# A nanobody against an anti-sigma factor antagonist, round by round

The target is an anti-sigma factor antagonist from Virgisporangium, and the binder is a nanobody. Residues are numbered sequentially along each chain.

Target sequence: MEFSITTRRLSGGVVEIVPHGEIDLETAPELRGAVDAAFAADEPALIRVDLSDVVFVDSVGISALVGGYHTAAIRGTRLVVTDPSEFVYKQLFISGVVGLFGSPRPRTPADGDTESPEPVG

Starting nanobody, the first baseline: QVQLVESGGGLVQPGGSLRLSCAASGFTLSDYIASWVRQAPGEGFEWVSSILPSGIALDGDSAKGRFTTSRDDAKNTLYLQMSNLQPEDTGVYYCATLGYSSRRRPEYSWGQGTQVTVSS

Predicted starting complex, target first:
């Protein structure tokens, strides 16, 4: 039970959602719920999903973020992602969501690799 | 086991069309995010397009209005229909997939690439 989400309401209408651990089939609904809950009081100006403590994300996790992005966009709120590890950034890049989420930079610069995928990191 | 094989590249004139194919084996393609990525000579990788398991398509700026990404589940194959090709579209086009894994790091695969050359 290492997964958790910290939500902070910052100045300027920013809601910061900080998942900890792995974003996958089991935990993606919790992340989506946190995005939805950001609208519970006031419409935020920005939702920022801080991935600095996320060690793993897969296709289910990315799909949940895309869903959250679309929900926010319907309400006029932008959703961005920040501070992915180099490993997580590769998943975002290969999935095509880097631009959608505000073009986050990995903590260590990295591009996609033409070599074989590394299923074990 | 798991393989992605791109085909359909070649030499075309500006304004021409190509259809790239990516045949997947060893896994069900529609369970994965499936993407086209390209690399021009001497440059880094550029994401072209993706299709999510749900069928939602995401297109890069270079692809909008000219390229269509589709997935044929019966053939387990990803397609990129390219039209109005220009010299700046020249590069190696790769098929890449991202799945889920409950036990290990995200599984992704890359194909060997297929060369597209647009030249008069």
């Amino acid at each position: 039970m290492e997964f958790s989400i910290t939500t902070r309401r910052l100045s300027g209408g920013v809601v910061e959602i900080v998942p900890h651990g792995e974003i996958d089939l089991e935990t993606a609904p919790e992340l989506r719920g946190a995005v939805d809950a950001a609208f519970a009081a006031d419409e935020p100006a920005l939702i920022r999903v801080d991935l600095s403590d996320v060690v793993f994300v897969d296709s289910v996790g990315i799909s949940a973020l895309v869903g959250g992005y679309h929900t926010a966009a319907i309400r006029g709120t932008r959703l961005v992602v920040t501070d992915p590890s180099e490993f997580v950034y590769k998943q975002l890049f290969i999935s095509g969501v880097v631009g959608l989420f505000g073009s986050p930079r990995p903590r260590t610069p990295a591009d996609g690799d033409t070599e074989s995928p590394e299923p074990v990191g | 086991q798991v393989q992605l094989v791109e085909s359909g590249g070649g030499l075309v004139q500006p304004g021409g069309s190509l259809r790239l194919s990516c045949a997947a084996s060893g896994f069900t393609l529609s369970d994965y995010i499936a993407s086209w990525v390209r690399q021009a000579p001497g440059e880094g990788f550029e994401w072209v397009s993706s299709i999510l398991p749900s069928g939602i398509a995401l297109d890069g700026d270079s692809a909008k209005g000219r390229f269509t990404t589709s997935r044929d589940d019966a053939k387990n194959t990803l397609y990129l229909q390219m039209s109005n090709l220009q010299p700046e579209d020249t590069g190696v086009y790769y098929c890449a997939t991202l799945g889920y894994s409950s036990r290990r790091r995200p599984e992704y695969s890359w194909g060997q690439g297929t060369q597209v050359t647009v030249s008069s």

Every structure and every outcome here was computed; nothing has been measured at the bench, so treat each effect as a model's prediction.

## 1. L52M

Round 1 took Leu52, in the binder's CDR2, to methionine. Predicted binding to the target: direction, none. The baseline stayed as it was.

Leu52 had only grazed the target's Ser63, while Met52 rested against the target's Val66. Both side chains are nonpolar and similar in size, which may be why the swap was predicted to cost nothing, though the new contact brought no visible gain either.

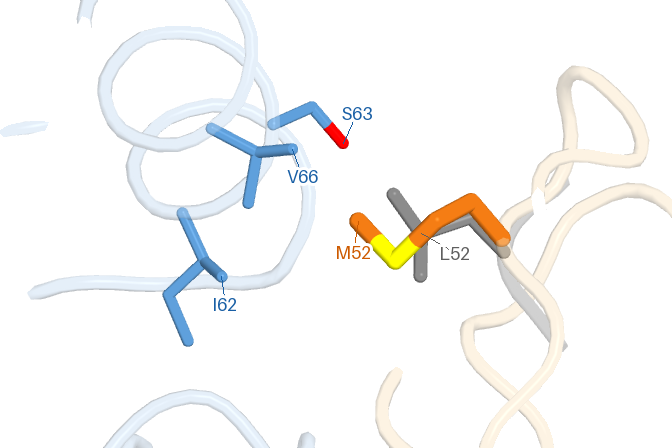
Close-up of L52M near the target's Ile62, Ser63 and Val66, with the old side chain in gray, the new one in orange and the target's residues in blue. Only one of the repeated predictions is pictured each time, with dashes for its possible hydrogen bonds; the discussion ignores those that don't recur across predictions.

## 2. L58A

Round 2 cut Leu58, also in CDR2, down to alanine. The predicted affinity change was a large decline from the baseline, so the edit was dropped.

Leu58 had touched the target's Ser95, Gly96 and Val97 only lightly. With Ala58, the model could not settle on a reliable way for the two proteins to dock. Alanine is much smaller and leaves less nonpolar surface, a likely part of the problem, but such light contacts don't account for so large a drop.

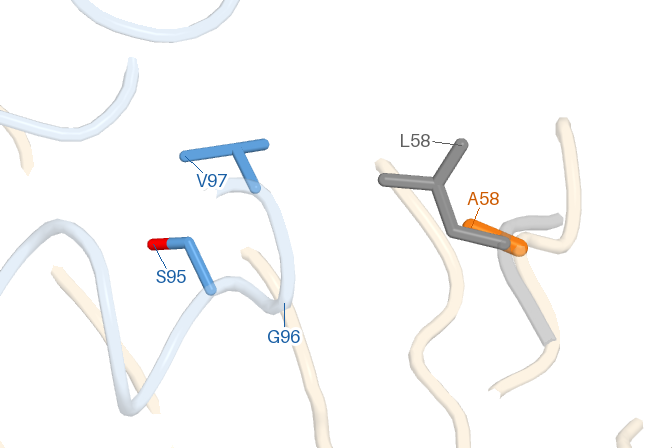
Close-up of L58A, the variant laid onto the earlier design's pose, with the target's Ser95, Gly96 and Val97.

## 3. A96S

Round 3 changed Ala96, in CDR3, to serine. The interface with the target was predicted to be far less stable, and the baseline held.

Ala96 had sat against the target's Ile94, one nonpolar side chain on another. Ser96 gave no dependable docked arrangement. Serine is nearly as small but carries a polar hydroxyl, which probably suits a neighbor like isoleucine less well.

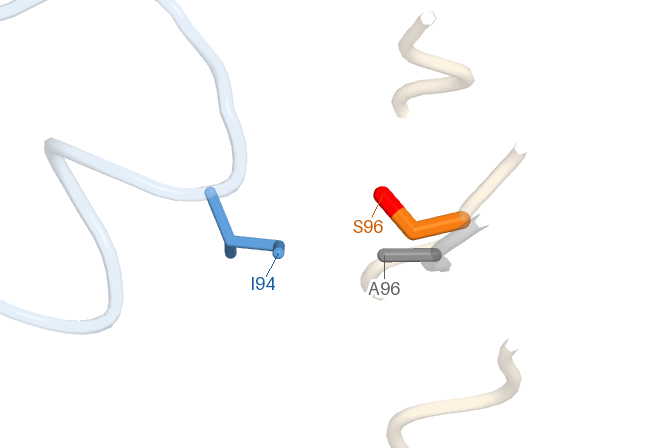
Close-up of A96S beside the target's Ile94.

## 4. S109D

Round 4 put an aspartate at Ser109, near the end of CDR3. Carrying S109D, the binder was predicted to be no different from the baseline, which went on unchanged.

Ser109 had made no lasting contact with the target, and neither did Asp109. The edit added a negative charge, but apparently in a spot where the target hardly noticed it.

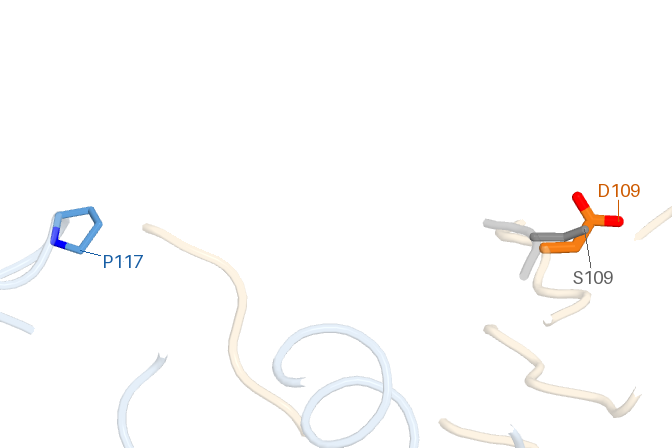
Close-up of S109D, with the target's Pro117.

## 5. A96G and E107K

Round 5 made two CDR3 edits together: Ala96 to glycine and Glu107 to lysine. Predicted binding went sharply downward, and neither edit was kept.

Ala96 had been packed against the target's Ile94, whereas Glu107 had no steady partner on the target. The double variant left the model without a trustworthy complex. Glycine lacks the methyl group that alanine offers to Ile94, which may have hurt, and the lysine reversed a charge. The pair was never split, so the blame can't be assigned.

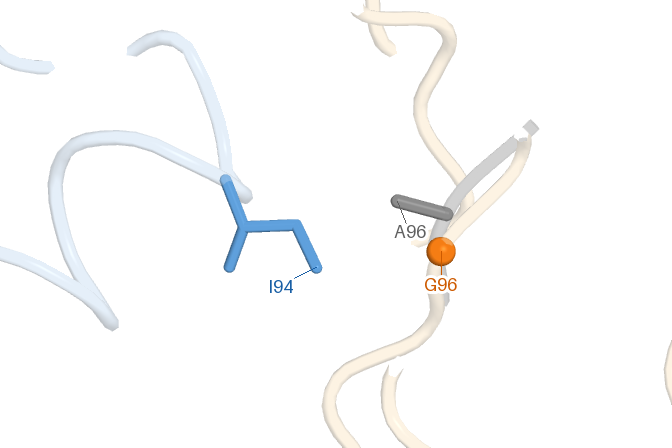
Close-up of A96G beside the target's Ile94.

## 6. L98Y

Round 6 replaced Leu98, in the middle of CDR3, with tyrosine. The predicted affinity fell far below the baseline's, so leucine stayed.

Leu98 had nestled among the target's Ser59, Gln91 and Ile94. With Tyr98, no convincing docked structure emerged. Tyrosine is larger, aromatic and partly polar, and a site that holds leucine may simply not have room for it.

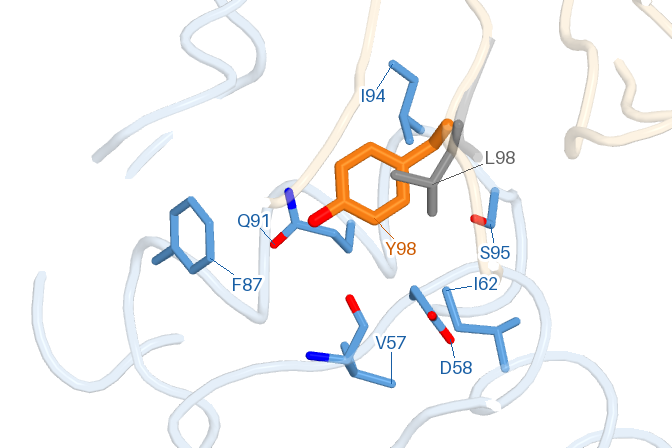
Close-up of L98Y, the variant laid onto the earlier design's pose, with the target's Val57, Asp58, Ile62, Phe87, Gln91, Ile94 and Ser95.

## 7. G99K

Round 7 moved one residue along CDR3 and turned Gly99 into lysine. The interface was predicted to be much less stable than before, and the baseline remained in place.

Gly99 had met the target's Ser59 through a hydrogen bond between the two backbones. With Lys99, the model had no reliable placement for the binder. Glycine has no side chain to get in the way; lysine brings a long, charged one, which likely interferes with so close an approach.

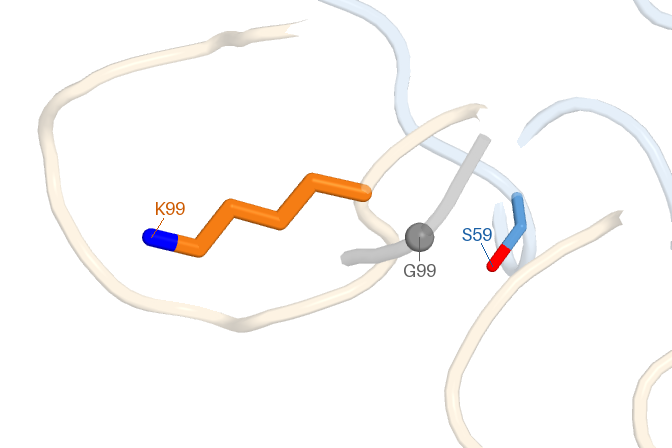
Close-up of G99K beside the target's Ser59.

## 8. Y108T

Round 8 exchanged Tyr108, late in CDR3, for threonine. Carrying Y108T, the binder was predicted to be stronger than the baseline, so the edit was carried forward.

Tyr108 had leaned on the target's Ile94. Thr108 gave that up for a slight brush with the target's Gln91, while the binder's Pro106 picked up a contact with the target's Asp58. On paper that is no obvious bargain, and the contacts don't really explain the gain. A smaller side chain may simply fit better here.

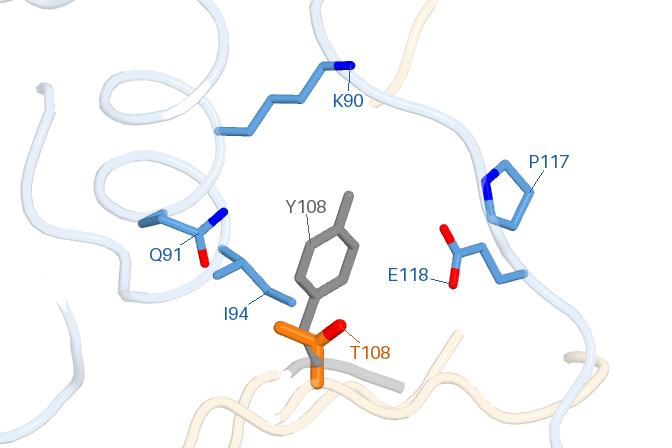
Close-up of Y108T, with the target's Lys90, Gln91, Ile94, Pro117 and Glu118.

## 9. P53L

Round 9, now building on Y108T, changed Pro53 in CDR2 to leucine. Predicted binding to the target: direction, upward. P53L joined the baseline.

Pro53 had found nothing steady to hold on the target. Leu53 packed against the target's Ser59, although Pro106 lost its recent contact with Asp58. Leucine's longer nonpolar side chain plausibly reached a surface that proline had left unused.

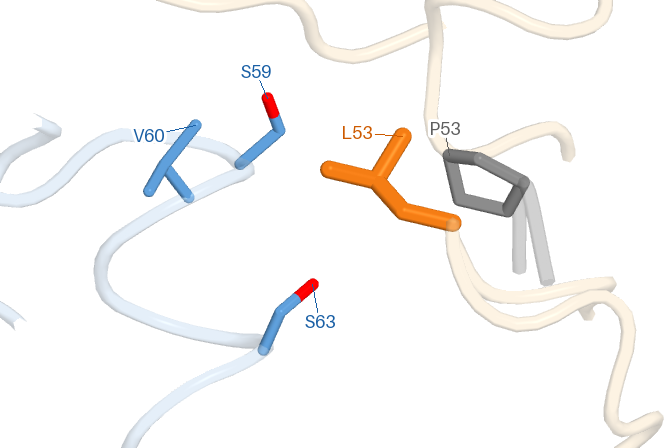
Close-up of P53L, with the target's Ser59, Val60 and Ser63.

## 10. L98R and G99A

Round 10 returned to the middle of CDR3 with two edits at once, Leu98 to arginine and Gly99 to alanine. The predicted affinity change was a steep decline from the baseline, and both were discarded.

Leu98 had still been packed on the target's Ser59, Gln91 and Ile94, and Gly99 was hydrogen-bonded to Ser59 through its backbone. The double variant produced no credible complex. Arginine is bulky and charged where leucine is nonpolar, a plausible source of trouble, but the share owed to alanine is unknown.

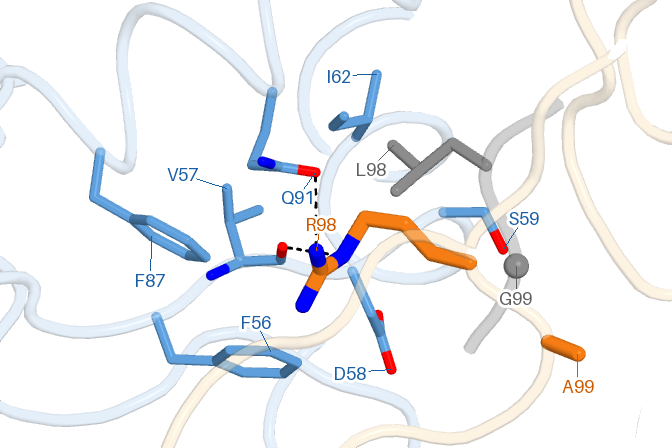
Close-up of L98R and G99A, with the target's Phe56, Val57, Asp58, Ser59, Ile62, Phe87 and Gln91.

## 11. A57T and Y100S

Round 11 paired Ala57 to threonine, in CDR2, with Tyr100 to serine, in CDR3. The interface carrying both was predicted to be more stable than before, and both edits entered the baseline.

Position 57 made no steady contact with the target before or after. At position 100, the backbone hydrogen bond to the target's Ser59 survived, and Ser100 added a hydrogen bond to the target's Asp58. A small polar residue beside an acidic one makes sense, but the edits came together, so the credit stays shared.

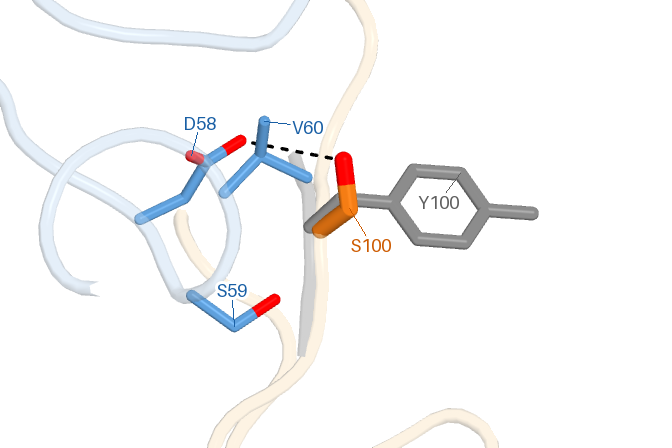
Close-up of Y100S, with the target's Asp58, Ser59 and Val60.

## 12. R105P and E107V

Round 12 altered two more CDR3 residues, Arg105 to proline and Glu107 to valine. Carrying them, the binder was predicted to be weaker than the baseline, and neither was adopted.

None of these side chains, old or new, held a steady contact with the target. The changes lay elsewhere: Gly99 lost one of its backbone hydrogen bonds to Ser59, while Ile33, Ser35 and Ser50 gained contacts with Ser59 or Ile94. That mixed picture doesn't settle the cause. Two charges had gone, but their separate effects are unknown.

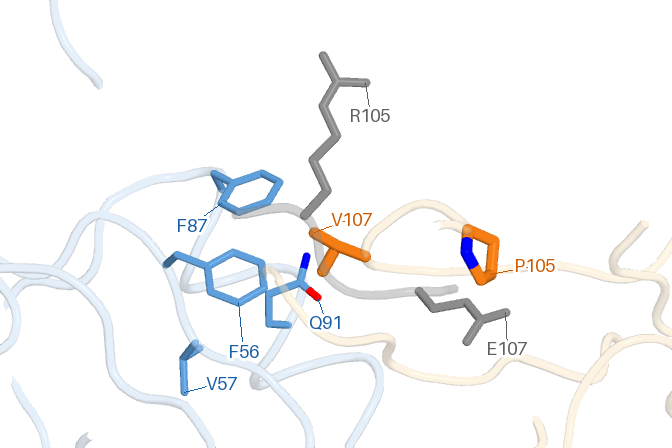
Close-up of E107V and R105P, with the target's Phe56, Val57, Phe87 and Gln91.

## 13. S100I

Round 13 tested position 100 alone, turning Ser100 into isoleucine. Predicted binding moved downward, and serine stayed in the baseline.

Ile100 kept the backbone hydrogen bond to the target's Ser59 and packed on the target's Val60, but the hydrogen bond to Asp58 was gone. Isoleucine's side chain can't form one, and the new nonpolar contact apparently didn't make up for it.

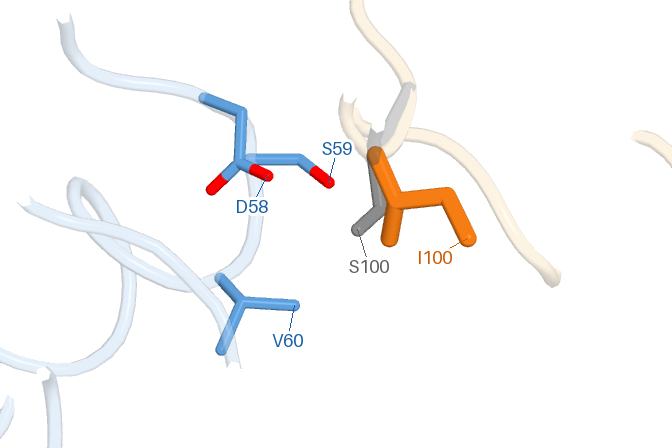
Close-up of S100I, with the target's Asp58, Ser59 and Val60.

## 14. I56L

Round 14 swapped Ile56, in CDR2, for leucine. The predicted affinity showed no real departure from the baseline, which was left alone.

Both side chains skimmed the target's His70 and did little more. They are equally nonpolar and the same size, so a quiet result is reasonable at the edge of the contact.

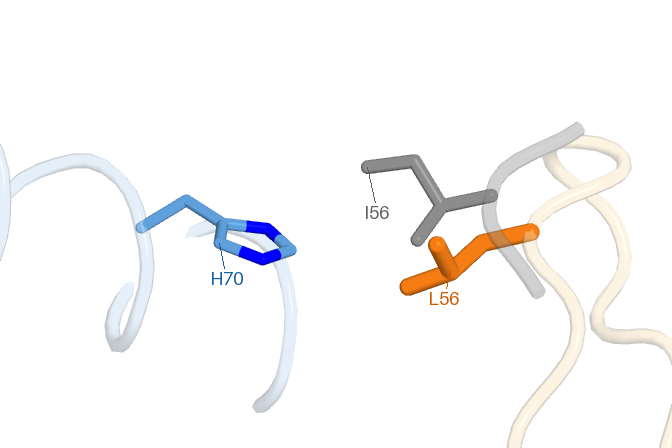
Close-up of I56L beside the target's His70.

## 15. I33L

Round 15 made the same kind of swap in CDR1, Ile33 to leucine. The interface was predicted to be far less stable, and isoleucine was retained.

Ile33 had packed on the target's Ser59, Ile62 and Ser95. Leu33 kept the last two but lost Ser59, while the binder's Phe45 gained the target's Pro119. The two side chains differ only in shape, so shape may matter here, yet one lost contact seems too little to explain the size of the fall.

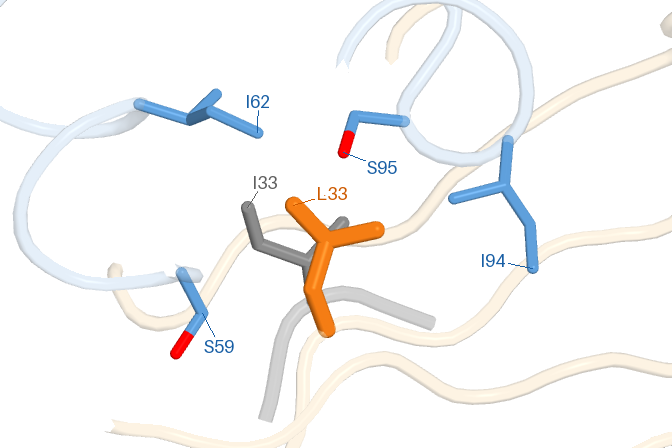
Close-up of I33L, with the target's Ser59, Ile62, Ile94 and Ser95.

## 16. L52K

Round 16 went back to Leu52 in CDR2 and made it lysine. Carrying L52K, the binder was predicted to be much weaker than the baseline, so leucine remained.

Leu52 was by now packed on the target's Val66. With Lys52, the model reached no dependable docked state. A positive charge is a poor match for a nonpolar valine, which is the likeliest reading.

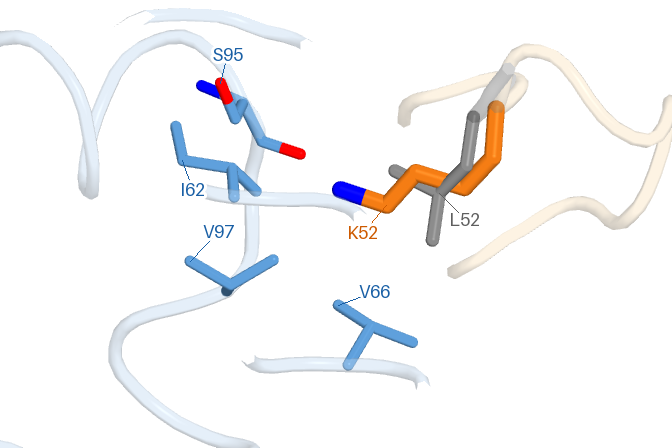
Close-up of L52K, the variant laid onto the earlier design's pose, with the target's Ile62, Val66, Ser95 and Val97.

## The design that came out on top

The overall best was the round 11 design, carrying Y108T, P53L, A57T and Y100S. It was predicted to bind far better than the starting nanobody.

Final nanobody: QVQLVESGGGLVQPGGSLRLSCAASGFTLSDYIASWVRQAPGEGFEWVSSILLSGITLDGDSAKGRFTTSRDDAKNTLYLQMSNLQPEDTGVYYCATLGSSSRRRPETSWGQGTQVTVSS

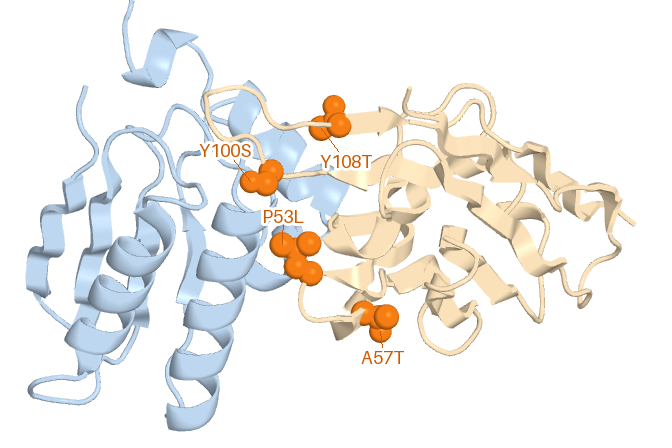
The whole final complex, target in pale blue and binder in pale orange, with the side chains that differ from the start as orange spheres.

## What this target wants from a binder

The predictions favor a mostly nonpolar binder surface against the target's Ser59, Ile62, Val66 and Ile94, with a few well-placed hydrogen bonds.

In CDR3, keep Ala96 small and nonpolar against Ile94: serine alone fared badly, as did glycine alongside another edit. Keep Leu98, since tyrosine failed alone and arginine failed in a pair. Keep Gly99 for its backbone bonding to Ser59; lysine was predicted to be ruinous, while alanine was never tried by itself. At 100, serine beside Asp58 beat isoleucine directly, but its advantage over tyrosine came with A57T. At 108, threonine was favored over tyrosine, for reasons the contacts leave open.

In CDR1, hold on to Ile33, because even leucine was costly. In CDR2, position 52 accepted leucine or methionine but not lysine, leucine at 53 outdid proline, and Leu58 should not be trimmed to alanine. Positions 56 and 109 tolerated the single change each received.

Phe45, Trp47 and Trp110 also pack on the target, and Ser35 and Ser50 hydrogen-bond to its backbone, but none of them was varied. Above all, the predictions advise against putting charge or extra bulk where the binder sits closest, and against changing Arg105 and Glu107 together.